# A minibinder against a Sphingobacterium Suppressor of fused-like protein

## The starting interface

The starting design is a 64-residue minibinder that rests two helices against a Suppressor of fused-like domain-containing protein from Sphingobacterium. All structures and binding effects here come from model predictions, not from experiments.

Target sequence: MAFSKPGFLKSPLEHYRDSMESVMGKKSAVFREKSVKKGLPFVYTLVFNQDTSEPLCTFSYGASFAVTPDQKEKVELMLQMDSEDMAWAHVVGYLANQLRGDCPFNPGEIIRFGQKISQESKLNSFVLVTPDLDGLPNPVFDGKKSTGVHIMQLLPIYEEEVLSIARLGLPQFLALIDPHKTNPLRKSF

Starting binder: PTAEQKAIARQLLQENLGQIRAAMRQLAEAKQSGASREKVAFFENQLLVLGDEKLPIDSVLAAN

Backbone model:
């Protein structure tokens, strides 16, 4: 007999997954990794569109469990990329795990990853931006209440684009790359 | 927890254990057939997640 799992038997991850799958209108794959930071819970990723022709879209669960003093909001991370390479999905969990409590996940923050994310692309850094997916809710971990957590998007960039952002300002830079921001082979600006 | 809540938890435990057994078979088949590292990792992670999903069920069944 298969029926909906009652909320009292769901973990916070299960509540989050249900909420995100409802918004995305499809099922996700879930990956888990051990915390690199002592005393923090596991990090998970929810991966949408694995093995499809649609862009991979990945959300973290766990980034919100540590913040720096200068971080404005608790966040979970997301990344969208028009690719089948799971490296784009796994990097979300990796950054959440490695950087929670160390990096202030604020809009405009630059993360220099220092190596290729995927072998298909020279993209090797990120800028954090407000997500541009319509209707994306704040994360929910108990089925009913907002936790004061927001989604923050990791936007892959080329290392030389760090200077471009400094020169142009983030709004103008985003306008230049906007049509191609999920293309792993997009032109550098 | 009520007796009815425990009865629901027992049903869900059996479903969870069935899913674990199915995932274990799929992992074994993937390894025997030489499936990609990514496909093997998918089933390995599925088992980890199913185990995590079992914990709230175990907690309800263990409570007085």
């Amino acid at each position: 007999m298969a029926f909906s799992k009652p909320g009292f038997l769901k973990s916070p991850l299960e509540h989050y997954r249900d909420s995100m799958e409802s918004v995305m209108g499809k099922k996700s794959a879930v990956f888990r990794e051990k915390s690199v930071k002592k005393g923090l819970p596991f990090v998970y990723t929810l991966v949408f569109n694995q093995d499809t022709s649609e862009p991979l879209c990945t959300f973290s669960y766990g980034a919100s469990f540590a913040v720096t003093p200068d971080q404005k909001e608790k966040v979970e991370l997301m990344l969208q990329m028009d690719s089948e390479d799971m490296a784009w999905a796994h990097v979300v969990g990796y950054l959440a795990n490695q950087l929670r409590g160390d990096c202030p996940f604020n809009p405009g923050e630059i993360i220099r990853f220092g190596q290729k994310i995927s072998q298909e692309s020279k993209l090797n850094s990120f800028v954090l931006v407000t997500p541009d997916l319509d209707g994306l809710p704040n994360p929910v971990f108990d089925g009913k209440k907002s936790t004061g957590v927001h989604i923050m998007q990791l936007l892959p960039i080329y290392e030389e684009e760090v200077l471009s952002i400094a020169r142009l300002g983030l709004p103008q830079f985003l306008a230049l790359i906007d049509p191609h921001k999920t293309n792993p082979l997009r032109k550098s600006f | 927890p009520t007796a009815e809540q425990k009865a629901i938890a027992r049903q869900l435990l059996q479903e969870n254990l069935g899913q674990i057994r199915a995932a274990m078979r799929q992992l074994a088949e993937a390894k025997q057939s030489g499936a990609s590292r990514e496909k093997v990792a998918f089933f390995e992670n599925q088992l980890l997640v199913l185990g995590d999903e079992k914990l709230p069920i175990d907690s309800v069944l263990a409570a007085n």

Binder helix 1 follows the target's N-terminal segment, with Q5, I8, A9 and L12 against target F8, P6, L9 and K5, respectively. On helix 2, N45, L48 and V49 cover the target strand from V30 to R32. Binder D52 forms a salt bridge with target R32 and a hydrogen bond to Y44, while binder E53 sits beside target E14 and pairs with R17. Binder P56, I57 and V60 return to the N-terminal segment.

Each mutant is made from, and compared with, the current lead, meaning the best design so far.

## The two binder helices

Q: What do L12W in helix 1 and S59R in helix 2 do to the starting design?

A: The mutant comes out far ahead in the prediction and becomes the current lead. Where leucine meets only target K5, tryptophan spreads across S4, K5, P6 and L9. Binder I8, E38 and I57 gain contacts with target F8, M86 and L9, respectively, though binder E53 loses a backbone hydrogen bond to target K5. Position 59 has no steady partner before or after, so the broad indole ring is the likelier contributor, but neither substitution is tested alone.

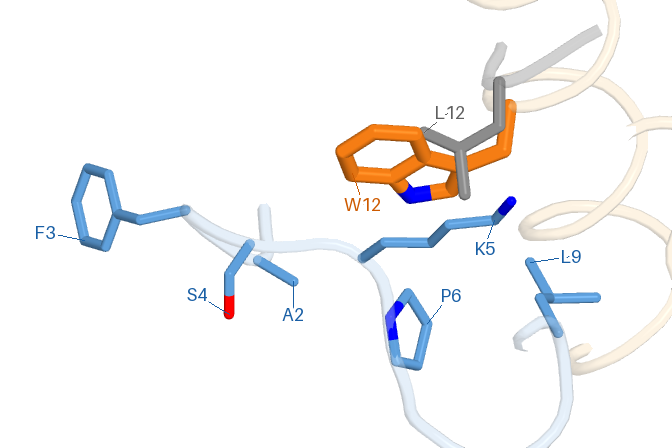
L12W beside target S4, K5, P6 and L9, with the old side chain gray, the new one orange and target residues blue. Dashes in these pictures mark polar contacts in a single prediction; the text counts only contacts that most of the models share.

Q: D52E lengthens an acidic side chain in helix 2 by one carbon. How does it fare?

A: It is predicted to be severely deleterious. The salt bridge to target R32 and the hydrogen bond to Y44 both disappear, and glutamate only grazes target S11 and Y44. Since the charge is unchanged, the site seems to require a carboxylate held at aspartate's shorter reach.

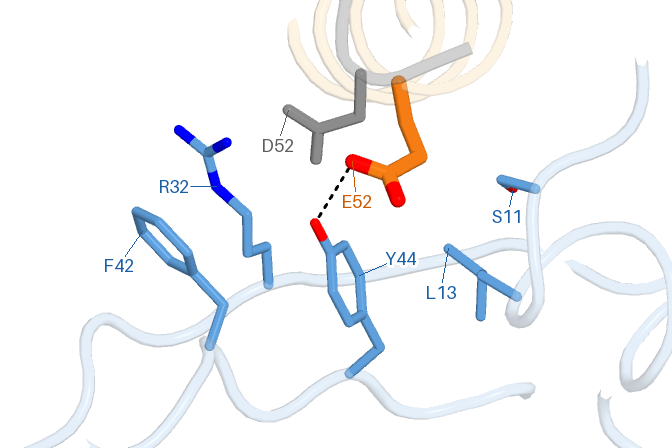
D52E with target S11, R32 and Y44.

Q: What follows when binder F42I trades an aromatic ring for a branched aliphatic side chain?

A: The modelled interface improves, and F42I joins the current lead. Phenylalanine lies against target A29, whereas isoleucine rests on Q50, and binder E38 gains a hydrogen bond to target H90. The smaller side chain may let this end of helix 2 settle more comfortably.

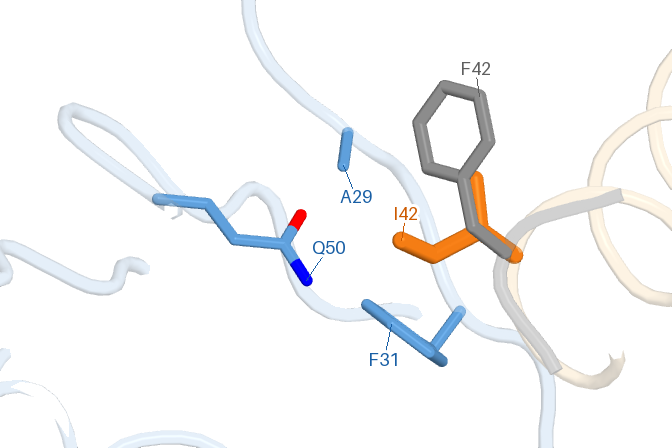
F42I with target A29, F31 and Q50.

## The middle of helix 2

Q: How does the binder respond to L48E and D52W together?

A: It underperforms badly in silico. In the current lead both positions engage target R32, but the mutant cannot be placed reliably on the target, so its contacts are unknown. An acid at 48 apparently cannot stand in for the one removed at 52, although the two effects cannot be separated.

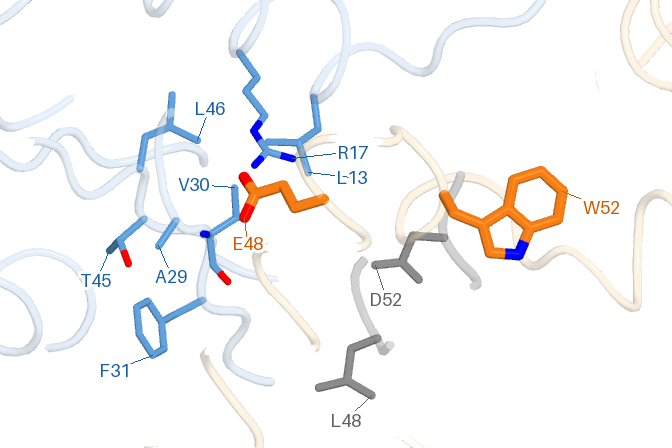
D52W and L48E laid onto the earlier design's pose, with target L13, R17, V30 and F31.

Q: What about D52L alone, which gives the binder a nonpolar side chain of similar shape?

A: The substitution is predicted to be highly damaging, and no dependable binding arrangement emerges. Leucine branches as aspartate does, but can neither pair with target R32 nor accept a hydrogen bond from Y44. Shape without the polar chemistry appears insufficient.

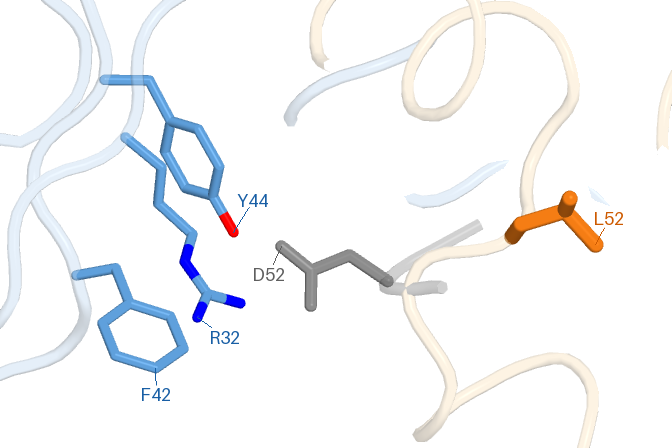
D52L superimposed on the earlier design's pose, with target R32 and Y44.

Q: Where does the binder's D52P mutant rank?

A: It comes out far behind in the prediction, with its position on the target unresolved. Proline removes the carboxylate and may also distort helix 2. Because helix-friendly replacements fare poorly too, the simplest shared explanation is the loss of aspartate's fit to target R32 and Y44.

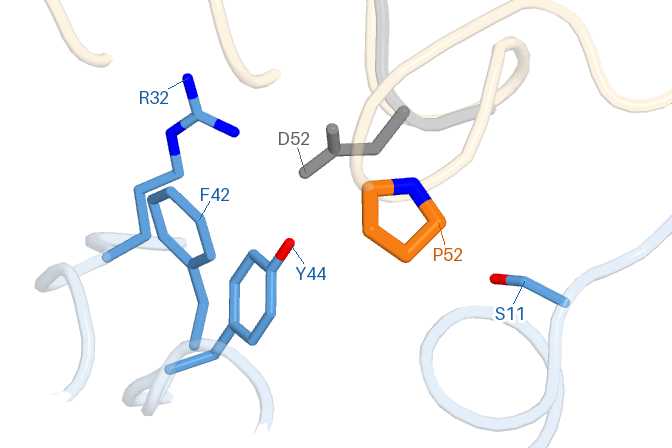
D52P with target S11, R32 and Y44.

Q: V49F enlarges a hydrophobic binder residue one turn away. What is the result?

A: The modelled interface deteriorates sharply. Valine nestles against target V30 and Y44 in the current lead, while the mutant yields no trustworthy complex. The space probably fits a small side chain and cannot accommodate a phenyl ring.

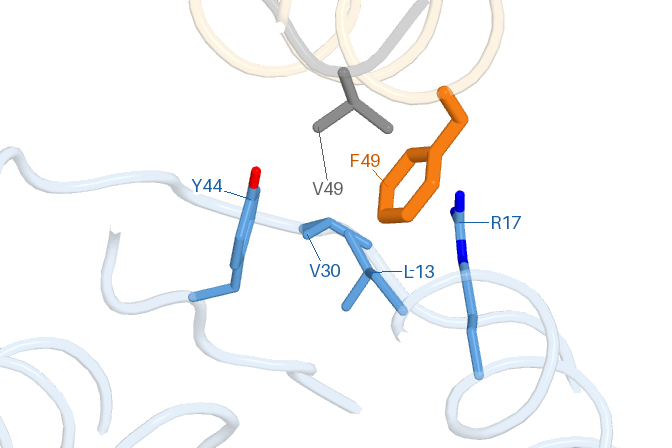
V49F overlaid on the earlier design's pose, with target L13, R17, V30 and Y44.

## Helix 1 and the ends of helix 2

Q: What is the effect of E15I, which removes a charge from binder helix 1?

A: It is predicted to be beneficial and is carried forward. Neither residue holds a steady contact with the target. Elsewhere, binder I42 shifts from target Q50 to F31, and binder W12 loses a contact with target F3. These changes do not clearly explain the gain.

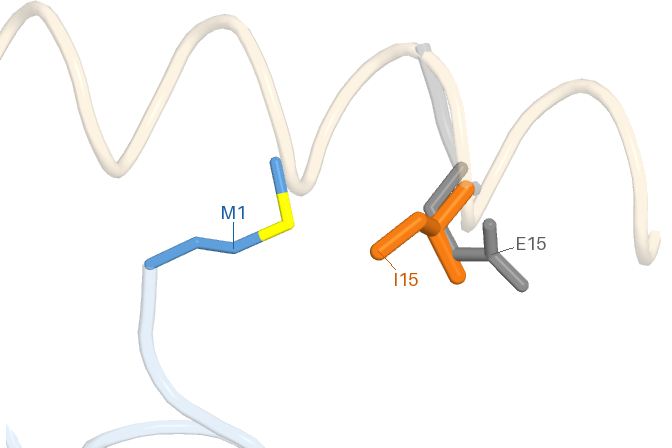
E15I with target M1.

Q: How do E38V and R59M, at opposite ends of helix 2, compare with the current lead?

A: The pair underperforms in silico. Valine keeps the contact with target M86 but cannot hydrogen-bond to H90, and methionine gives up arginine's glancing touch on target F8. Binder I8, I42 and V49 also lose contact with target P6, F31 and Y44, respectively. The missing hydrogen bond is a plausible cause, though it is not isolated.

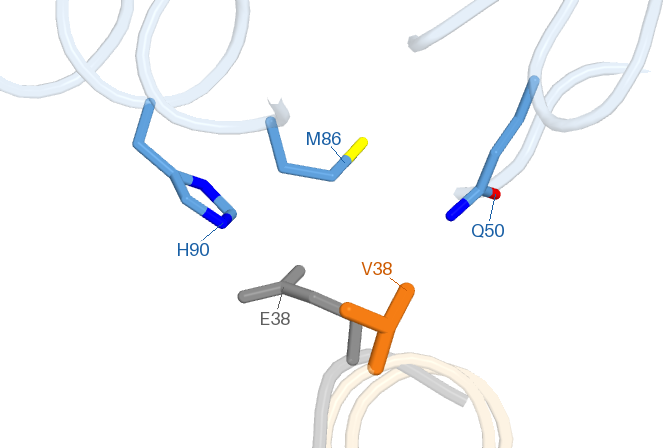
E38V with target Q50, M86 and H90.

Q: What happens when binder R37K exchanges one basic residue for another?

A: The exchange is predicted to be roughly neutral and is not kept. Neither side chain has a lasting target partner, which may explain the tolerance. Contacts of binder I8 with target P6 and binder A9 with target L9 drop out at no evident cost.

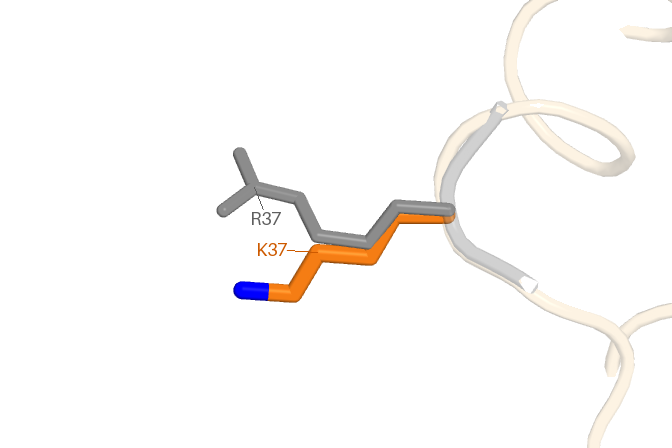
R37K, with no target residue near enough to be drawn.

Q: Q5E adds an acid to helix 1, while I42F restores the starting residue in helix 2. How does this mutant rank?

A: It comes out behind in the prediction. Binder position 5 still leans on target F8, whereas position 42 leaves target F31 for A29. The earlier single substitution favored isoleucine over phenylalanine, so the reversal probably contributes. The effect of Q5E itself remains unknown.

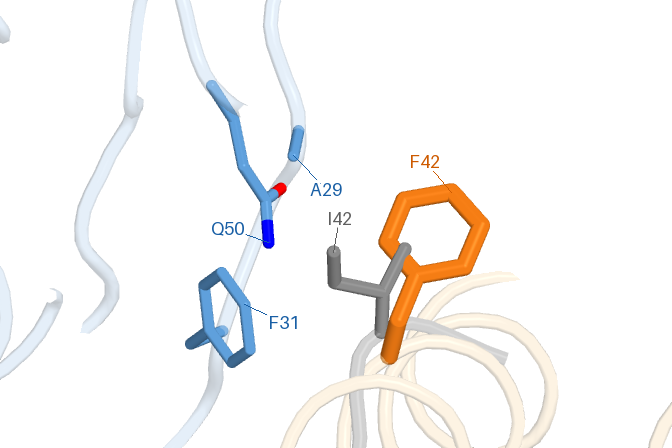
I42F with target A29, F31 and Q50.

## The target-facing sides of both helices

Q: What does W12K do in binder helix 1?

A: It is predicted to be strongly deleterious. The current lead's tryptophan covers target S4, K5, P6 and L9, but with lysine the binder finds no convincing placement. Lysine lacks the broad nonpolar face and would bring a positive charge near target K5, and either could matter.

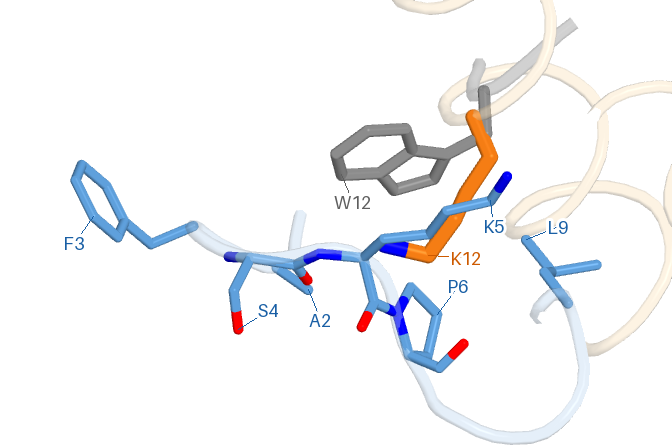
W12K laid onto the earlier design's pose, with target S4, K5, P6 and L9.

Q: L48G removes a side chain from binder helix 2. What follows?

A: The modelled interface deteriorates. Leucine lies along target R32, which glycine hardly reaches. Binder E38, I42 and V49 lose their packing against target M86, F31 and Y44, respectively, although binder N45 gains a hydrogen bond to the backbone of target V30. Glycine probably costs both contact surface and helix stability.

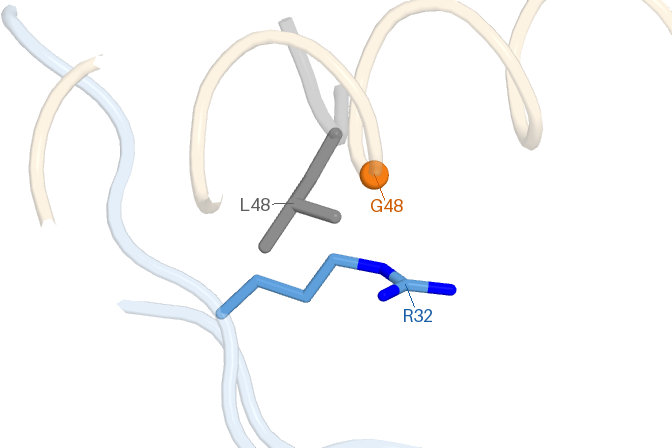
L48G with target R32.

Q: And when L48G is combined with Q26M in helix 1?

A: This mutant also underperforms the current lead in silico. Position 26 has no stable target contact with either residue, and the same packing losses recur. Added contacts from binder D52 to target Y44 and binder E53 to target K5 do not offset them. Since L48G alone falls behind, it is probably responsible here too.

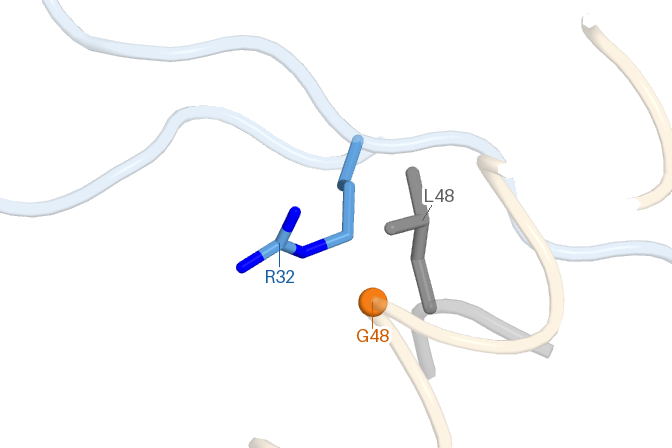
L48G in the double mutant, with target R32.

Q: W12V shrinks one binder side chain while E38Y enlarges another. What is the net effect?

A: The combination is predicted to be damaging. Valine touches target F3, K5 and L9 but leaves S4 and P6, while tyrosine keeps target M86 without the hydrogen bond to H90. Binder I15 now reaches target F3, and binder I8 loses target P6. Either substitution could account for the decline.

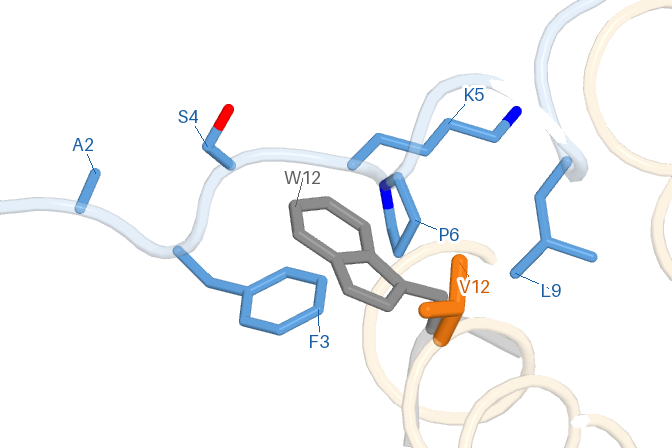
W12V with target F3, S4, K5, P6 and L9.

Q: How does the charge reversal E53K in binder helix 2 turn out?

A: It comes out behind by a wide margin in the prediction. Glutamate sits near the like-charged target E14, so lysine might seem a natural match. Lysine does stay against E14 and gains a backbone hydrogen bond to target K5, but it also approaches the positive target R17. Repulsion there may outweigh any relief, even though the starting salt bridge to R17 is not evident in the current lead.

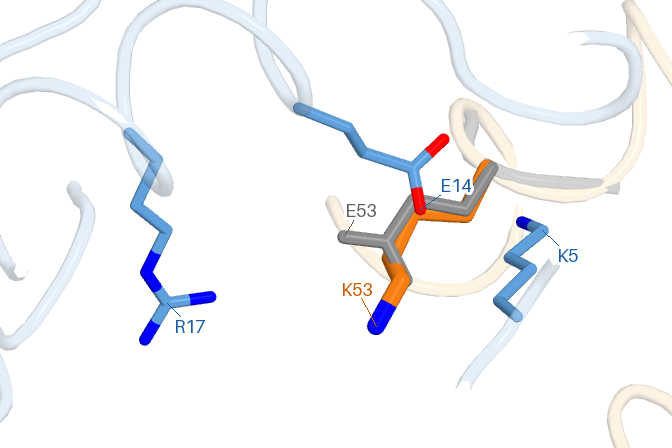
E53K with target K5, E14 and R17.

Q: What comes of I42Q, which places a polar amide in binder helix 2?

A: The mutant underperforms in silico. Glutamine hydrogen-bonds to target Q50 in place of isoleucine's contact with F31, and binder I8 slips off target P6. A hydrogen bond that competes with water may be worth less than the nonpolar packing it replaces.

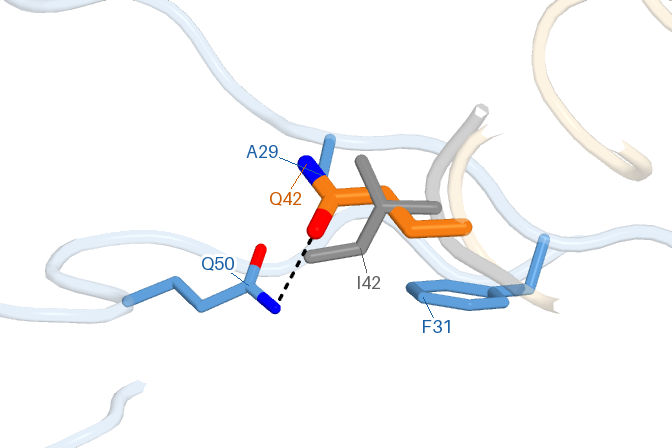
I42Q with target A29, F31 and Q50.

## The whole interface

The best design overall carries L12W, E15I, F42I and S59R. It far outperforms the starting design in silico, and its interface is predicted with confidence.

Final binder: PTAEQKAIARQWLQINLGQIRAAMRQLAEAKQSGASREKVAIFENQLLVLGDEKLPIDRVLAAN

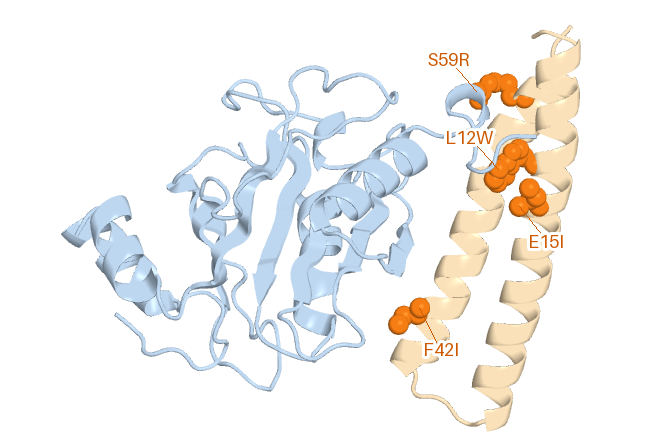
The final complex, with the target pale blue, the binder pale orange and side chains that differ from the start as orange spheres.

The predictions favor a precisely placed acid flanked by nonpolar packing. Binder position 52 needs aspartate to meet target R32 and Y44, with a compact valine at 49 and leucine at 48 alongside. At binder position 12, a broad aromatic ring suits the target's N-terminal segment, which binder I8, P56, I57 and V60 also cover.

Isoleucine is preferred at binder position 42, against target F31, and at 15, for unclear reasons. Glutamate is favored over lysine at 53. Support for binder E38, which hydrogen-bonds to target H90, and for binder R59 comes only from double mutants.

The changes to avoid, on these predictions, are replacing binder D52 even with glutamate, adding a bulky ring at 49, putting lysine at 12 or 53, reducing 48 to glycine, and using phenylalanine or glutamine at 42.